# Mutating a minibinder against a cyanobacterial helix-turn-helix regulator

The target is a helix-turn-helix transcriptional regulator from Cyanophyceae, possibly a single domain of the full protein.

Target sequence: MSQLLATPMAIKWRLTAVMADREVDNERLQELTGFHPGTISKLRNNPPRRIDMETLDKLCQALACTPGDLLRYVSGQDQKVSNDHPFND

The binding site includes a target strand, R50 to D52, with R49 just before it. Nearby lie helical residues such as M53, D57, P67 and G68, a strand from L71 to Y73, and the stretch from P8 to I11.

Starting minibinder, 91 residues: YSREFITQKMLEEMLEEYRNNPDIKGPRLFLVPPDEESGEMAIIMFMRVGDRIDIIIEPLPPGTDLDKVMSEMEREWKEDLAEYEARKAAQ

Computed backbone of the complex, before any changes:
């Protein structure tokens, strides 16, 4: 079994992906949450191993998502289930 | 405590339960299944200290003593809680 320096667990922090899905950039997220720009930059990288519910809730309100959208169990792949994206008719 | 693997449904239920039920104070700990590529597990912990609810994810590198890490995480919660209560009582 290969020894990789990969993210070590099946729960992923998906802030950047959800921001992309909602077309929200750093500046817009700062406006919506009131967070300092440095805080947003830090949260978009892999988070520290601790996050408080208030921060999580503010992100969810800003992004119109649920906490489960930001903390996602990923079964062996870092990708969404099929049909997560709309297709042309 | 239980040594259950967390699922997406359980993760979402725990977040809602802690958010909506202020009487839940003690920690809940679950195992996070290994990522398919890395094979590394983690512990996820939900806890409350005062008005603050924290989610902690502690990676478990190979060879990590699960019981020791879980005991340390619970001990740290108990210390944080005792410190909070002492400060509140002093006010």
């Amino acid at each position: 079994m290969s020894q990789l320096l990969a993210t070590p667990m099946a729960i992923k922090w998906r802030l950047t992906a959800v921001m992309a899905d909602r077309e929200v950039d750093n500046e817009r997220l700062q406006e919506l949450t009131g967070f300092h720009p440095g805080t947003i930059s830090k949260l978009r990288n892999n988070p520290p191993r601790r996050i408080d519910m208030e921060t999580l809730d503010k992100l969810c309100q800003a992004l119109a998502c649920t906490p489960g959208d930001l903390l996602r169990y990923v079964s062996g792949q870092d990708q969404k289930v099929s049909n997560d994206h709309p297709f042309n008719d | 405590y239980s040594r259950e693997f967390i699922t997406q449904k359980m993760l979402e239920e725990m977040l809602e339960e802690y958010r909506n039920n202020p009487d839940i104070k003690g920690p809940r700990l679950f195992l996070v299944p290994p990522d398919e590529e890395s094979g590394e597990m983690a512990i996820i912990m939900f806890m409350r200290v005062g008005d603050r609810i924290d989610i902690i994810i502690e990676p478990l590198p190979p060879g990590t003593d699960l019981d020791k890490v879980m005991s340390e995480m619970e001990r740290e919660w108990k210390e944080d809680l005792a410190e909070y209560e002492a400060r509140k009582a002093a006010q």

Every structure and outcome here is computed, and no binding has been measured. Each round mutates the template, meaning the best design so far. Target residues are labelled as such, and all others belong to the binder.

## Round 1: D54K, I57G

The complex bearing D54K and I57G is likely far looser than the starting one. In the template, D54 forms a salt bridge with target R50, while I57 touches target M9 and pairs backbones with target R49. The variant cannot be placed reliably. Lysine may repel the arginine, and glycine may make the strand too flexible.

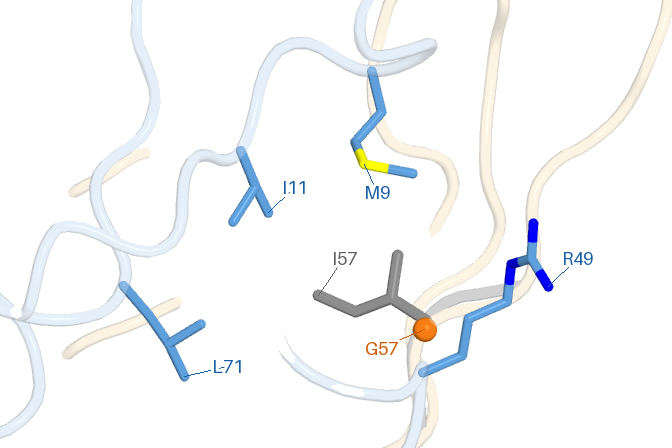
I57G overlaid on the template's pose near target M9, I11, R49 and L71, with old side chains gray, new ones orange and target residues blue. In every panel, a dashed line is a polar contact in that particular model; only those that persist from model to model count as bonds in the text.

## Round 2: F5W, T7S, L15Y, L60V

Predicted affinity after these mutations stands above the template's. In the first helix, L15 rests against target M53 and P67. Tyrosine keeps both, reaches target L56 and hydrogen-bonds to target D57, suiting a greasy patch with a polar rim.

Positions 5 and 60 make no lasting contact and S7 only grazes target Y73, so L15Y is the likeliest contributor, though it is not isolated. All four mutations carry forward.

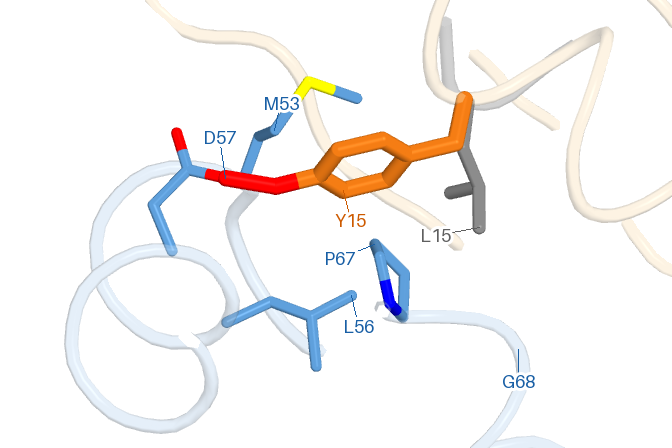
L15Y beside target M53, L56, D57 and P67.

## Round 3: Y15F, I55W

The model suggests that Y15F and I55W leave affinity lower than before. Lacking the hydroxyl, F15 loses the bond to target D57. W55 spreads over target P48, R49, I51 and L71, and its backbone pairing moves from target I51 to R49 as the binder shifts. Either the lost bond or the displaced strand could be responsible.

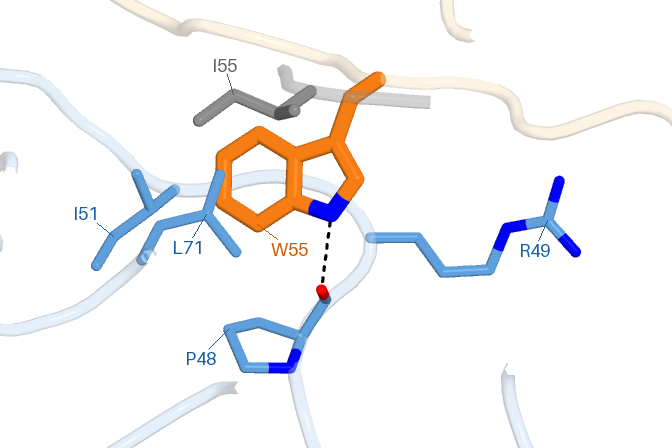
I55W near target P48, R49, I51 and L71, with the template overlaid on the new pose.

## Round 4: I57A, P59I

With I57A and P59I, the complex is likely looser. A57 keeps the backbone bond to target R49 but gives up isoleucine's contacts with target M9 and L71. I59 loses proline's contacts with target M9 and R49, and the binder shifts. Backbone pairing apparently needs support from side chains.

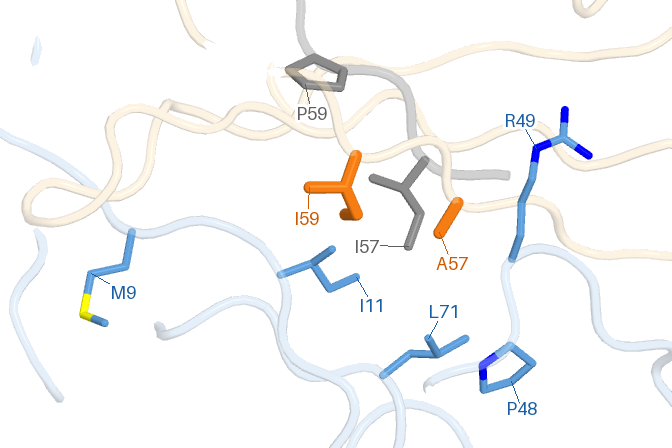
I57A and P59I near target M9, R49 and L71.

## Round 5: S7K, R19E, I56T, D80N

Computed affinity after this set falls far below the template's, and no dependable pose emerges. In the template, R19 pairs with target D57, while D80 pairs with target R50 and I56 lies against it. Reversing one charge and removing another plausibly spoils both salt bridges.

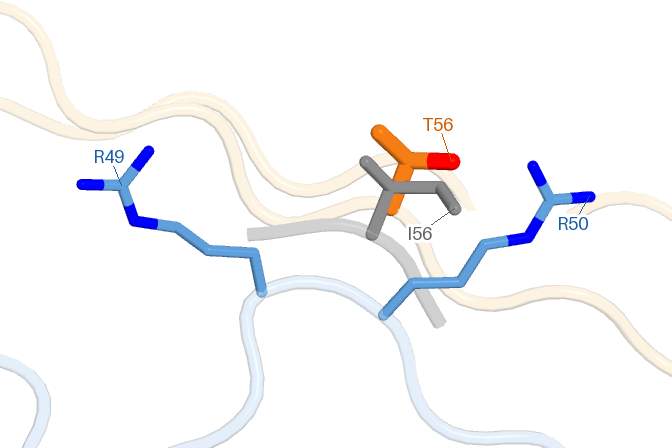
I56T overlaid on the template's pose beside target R49 and R50.

## Round 6: Q8E, R19M, P33K, E40G

The model suggests these mutations lower affinity. Q8 hydrogen-bonds to the backbone of target G68 and Y73. Glutamate, lacking the amide donor, loses those bonds and sits near the like charge of target D69. M19 trades a salt bridge for contact with target M53, G40 loses target M9, and K33 still meets target Y73. The cost may be shared.

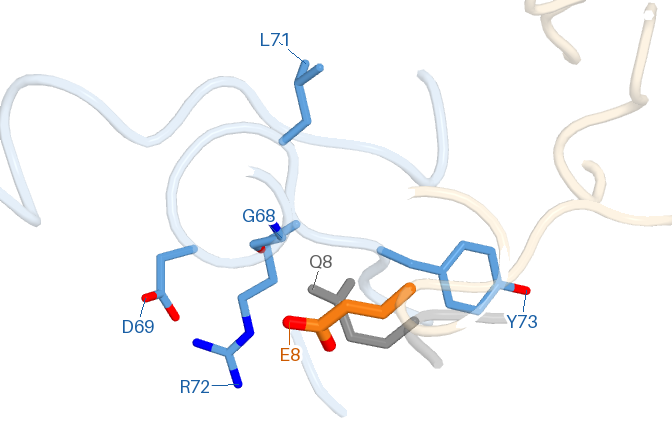
Q8E among target G68, D69, R72 and Y73.

## Round 7: L11E, R52E, I56M, E58Q

The complex with this variant is likely far looser, and its arrangement is uncertain. In the template, L11 touches target L71 and R52 forms a salt bridge with target D52. The new glutamates would put charge against a hydrophobic surface and acid beside acid, probably harsher changes than those at 56 and 58.

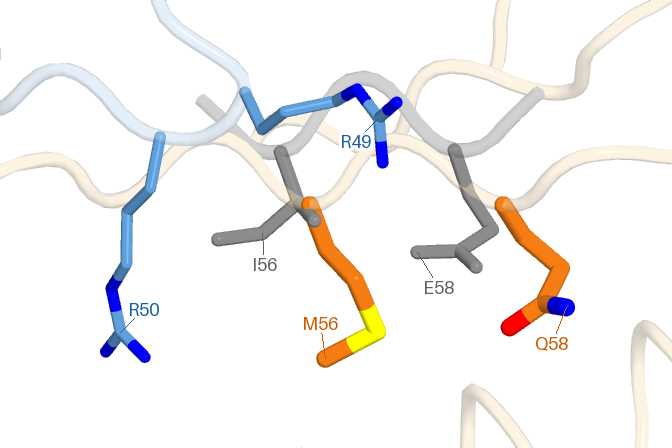
I56M and E58Q overlaid on the template's pose near target R49 and R50.

## Round 8: L11F, S38T

Expected affinity after L11F and S38T stands about level with the template's. F11 extends leucine's contact with target L71 to target P67 and G68, while T38 loses serine's hydrogen bond to the backbone of target P8. A gain and a loss may cancel. The template stays unchanged.

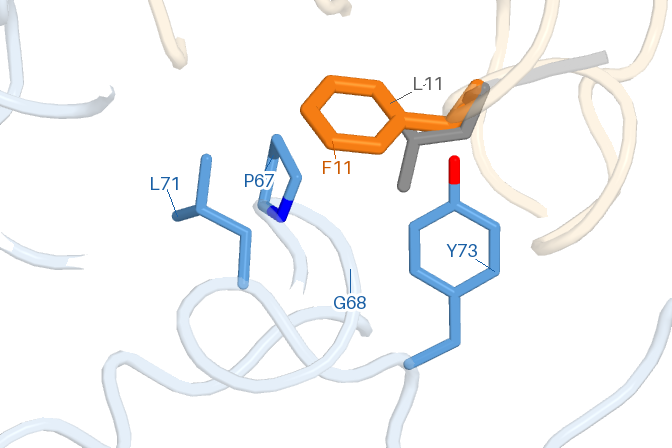
L11F near target P67, G68, L71 and Y73, with the template overlaid on the new pose.

## Round 9: R19K, V32D

The model puts affinity lower after R19K and V32D. K19 preserves the salt bridge to target D57, which points suspicion at position 32 in the first strand. Valine there nestles against target A10, I11 and Y73. Aspartate hydrogen-bonds to the backbone of target A10 and I11, but that may not repay the cost of stripping water from a charge.

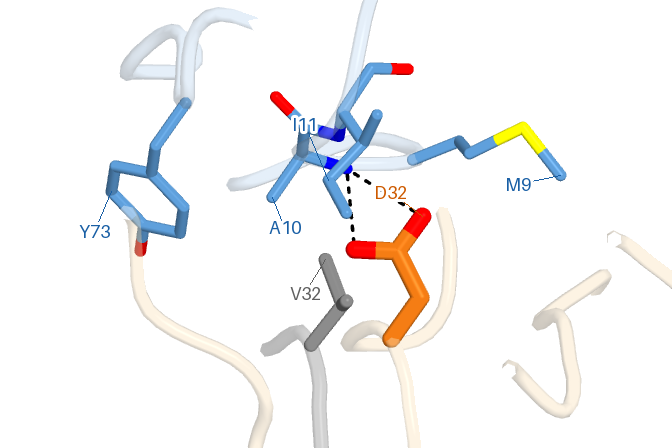
V32D beside target M9, A10, I11 and Y73.

## Round 10: S7N, Q8E, F46L, E58V

The complex carrying these mutations is likely looser. E8 again loses its bonds to the target backbone and approaches target D69, while L46 loses phenylalanine's contact with target M53. Positions 7 and 58 remain peripheral. The repetition strengthens the case for Q8 without isolating it.

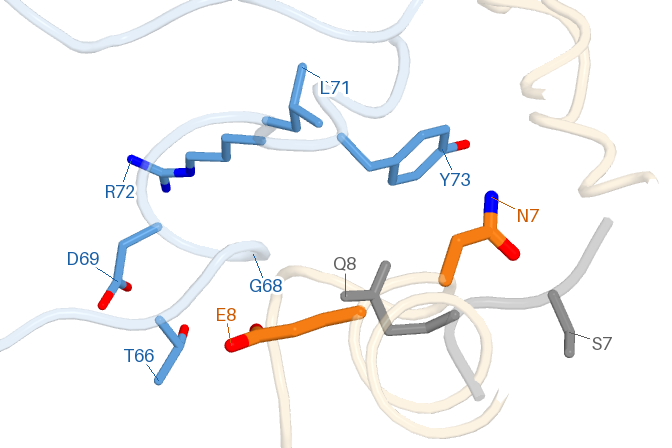
Q8E and S7N near target G68, D69, R72 and Y73.

## Round 11: P33M, E40I, I44V, I53F

Predicted affinity here stands below the template's. F53 keeps isoleucine's backbone bond and packing with target M53. However, M33 only brushes target Y73, I40 loses target M9, and the shorter V44 scarcely reaches target I11. Several small packing losses may add up.

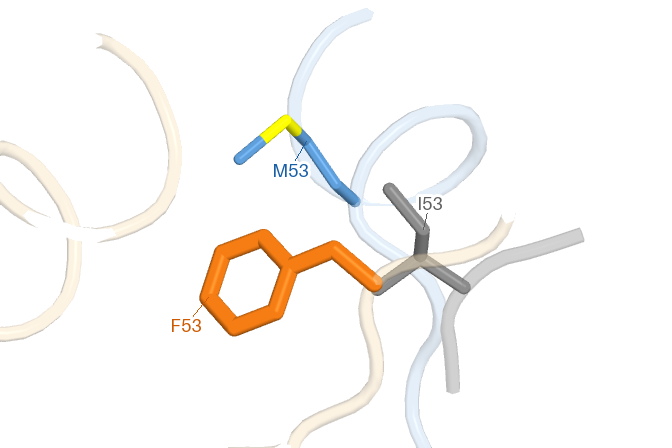
I53F beside target M53.

## Round 12: S7A, R19F, V32F, D35T

The model suggests this set leaves affinity about where it was. F19 meets target M53, but target D57 loses both its salt bridge and its bond from Y15. F32 keeps target I11 and Y73, A7 settles against target Y73, and T35 moves from target M9 to A10 and S75. New hydrogen bonding from E4 to target S75 may help offset the losses. Nothing carries forward.

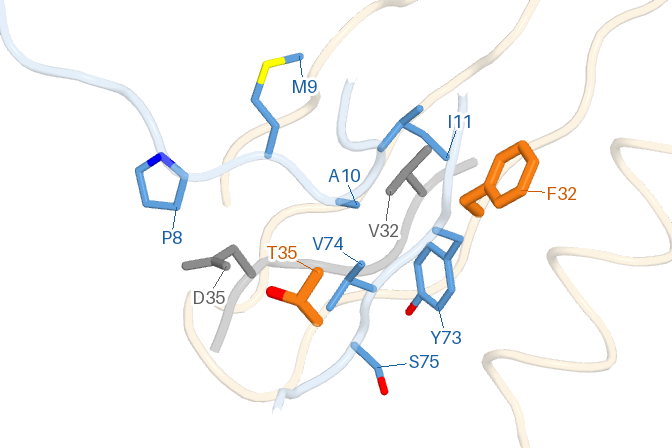
D35T and V32F near target M9, A10, I11, Y73 and S75.

## Round 13: Q8W, D35S, E36Y, I55Y

The complex with these mutations is likely far looser, with no trustworthy placement. Tryptophan probably cannot reproduce Q8's bonds to the target backbone, and tyrosine at 55 may crowd the pairing with target I51. D35S and E36Y alter a loop that contacts target M9, so they could also contribute.

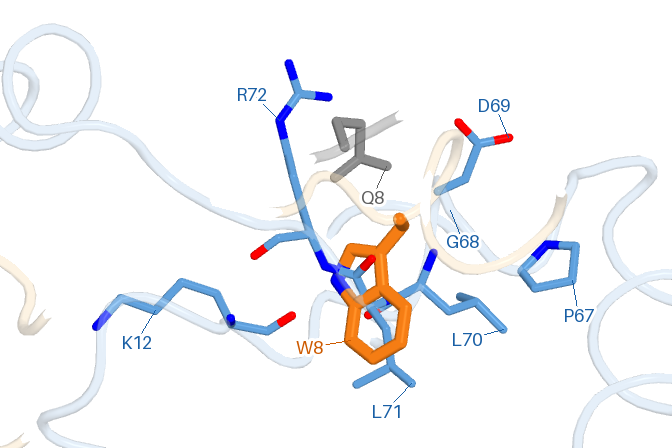
Q8W overlaid on the template's pose near target G68, D69, L71 and R72.

## Round 14: E12R, D54L, I55V, P59D

Modelled affinity after this set stands far below the template's. L54 loses the salt bridge to target R50, R12 loses glutamate's contact with target G68, and Q8 no longer bonds to target Y73. V55 retains its backbone pairing, and D59 keeps target M9 but not R49. As in round 1, removing the acid at 54 is a plausible cause.

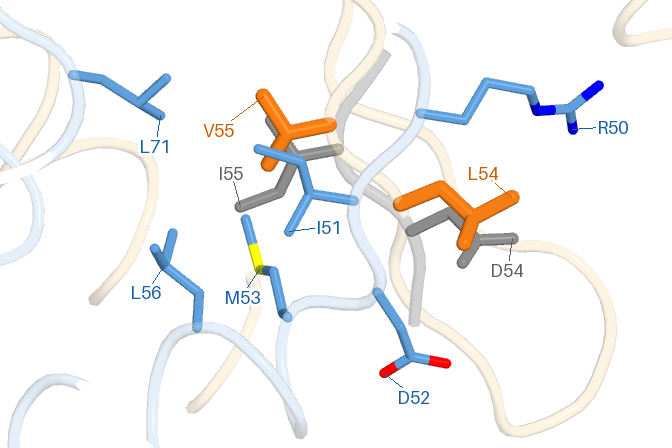
I55V and D54L near target R50, I51, D52 and M53.

## Round 15: I6T, L11F

The model suggests that I6T and L11F leave affinity higher than before. T6 replaces a nonpolar contact with target Y73 by a hydrogen bond. F11 reaches beyond target L71 to cover target P67, G68 and Y73. The binder shifts, and E12 gains a hydrogen bond to target T66.

Since L11F gives no net gain alongside S38T, the benefit may come from T6, from F11 with S38 retained, or from both. Both mutations carry forward.

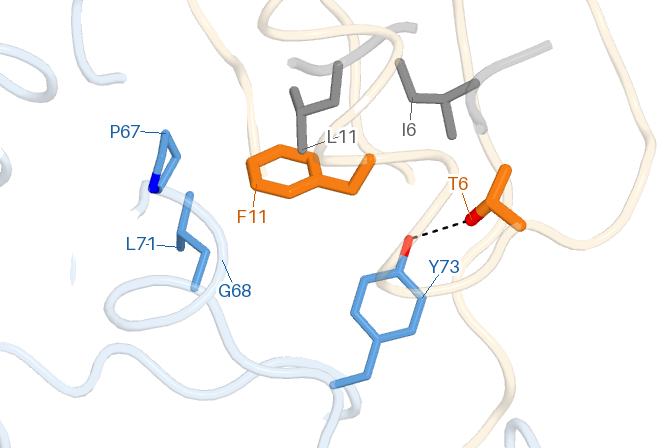
L11F and I6T beside target P67, G68, L71 and Y73.

## Round 16: K9A, Y15I, L31Y, D80Y

The complex bearing these mutations is likely far looser than with the new template. I15 still touches target M53 and P67 but loses target L56 and tyrosine's hydrogen bonds. Y80 abandons the salt bridge to target R50, Y31 loses target F87, and the binder shifts. Position 9 has no lasting contact either way, so the other changes probably matter more.

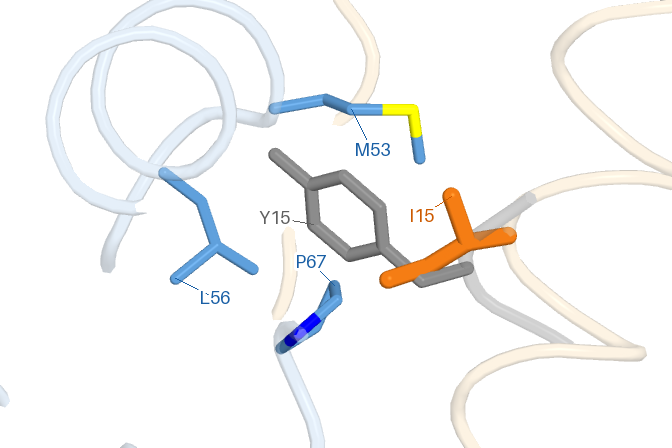
Y15I near target M53, L56 and P67, with the template overlaid on the new pose.

## The final design

The best design comes from round 15 and is predicted to bind far better than the start. It carries F5W, I6T, T7S, L11F, L15Y and L60V.

Final sequence: YSREWTSQKMFEEMYEEYRNNPDIKGPRLFLVPPDEESGEMAIIMFMRVGDRIDIIIEPVPPGTDLDKVMSEMEREWKEDLAEYEARKAAQ

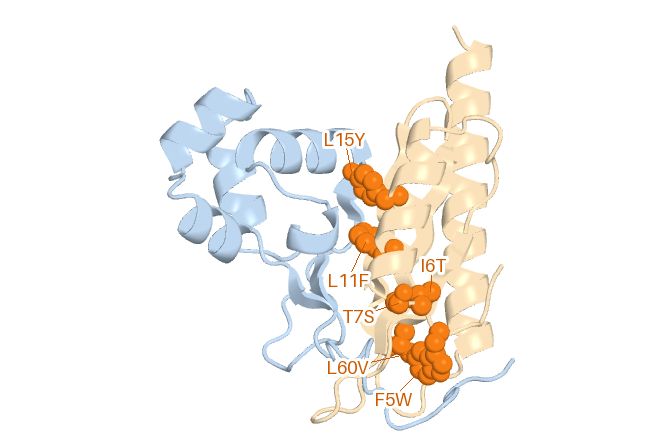
The final complex, with the target pale blue, the binder pale orange and side chains that differ from the start as orange spheres.

## What this target wants

Because mutations come in groups, preferences at single positions are inferences. In and around the first helix, the predictions favor aromatics supported by hydrogen bonds: tyrosine at 15 for target M53, L56 and D57, phenylalanine at 11 together with threonine at 6 around target Y73, and a neutral amide at 8 for the target backbone.

They also favor a strand whose positions 53, 55 and 57 pair with the backbone of target M53, I51 and R49, with isoleucine suiting each. Around it belong complementary charges: acids at 54 and 80 for target R50, and bases at 52 and 19 for target D52 and D57, although losing the last appears compensable. Nonpolar side chains at 32, 44 and 46 complete the surface.

The predictions disfavor variants with acids at 8, 11 or 32, bulky aromatics at 8 or 55, very small residues at 57, or reversed charges at the salt bridges.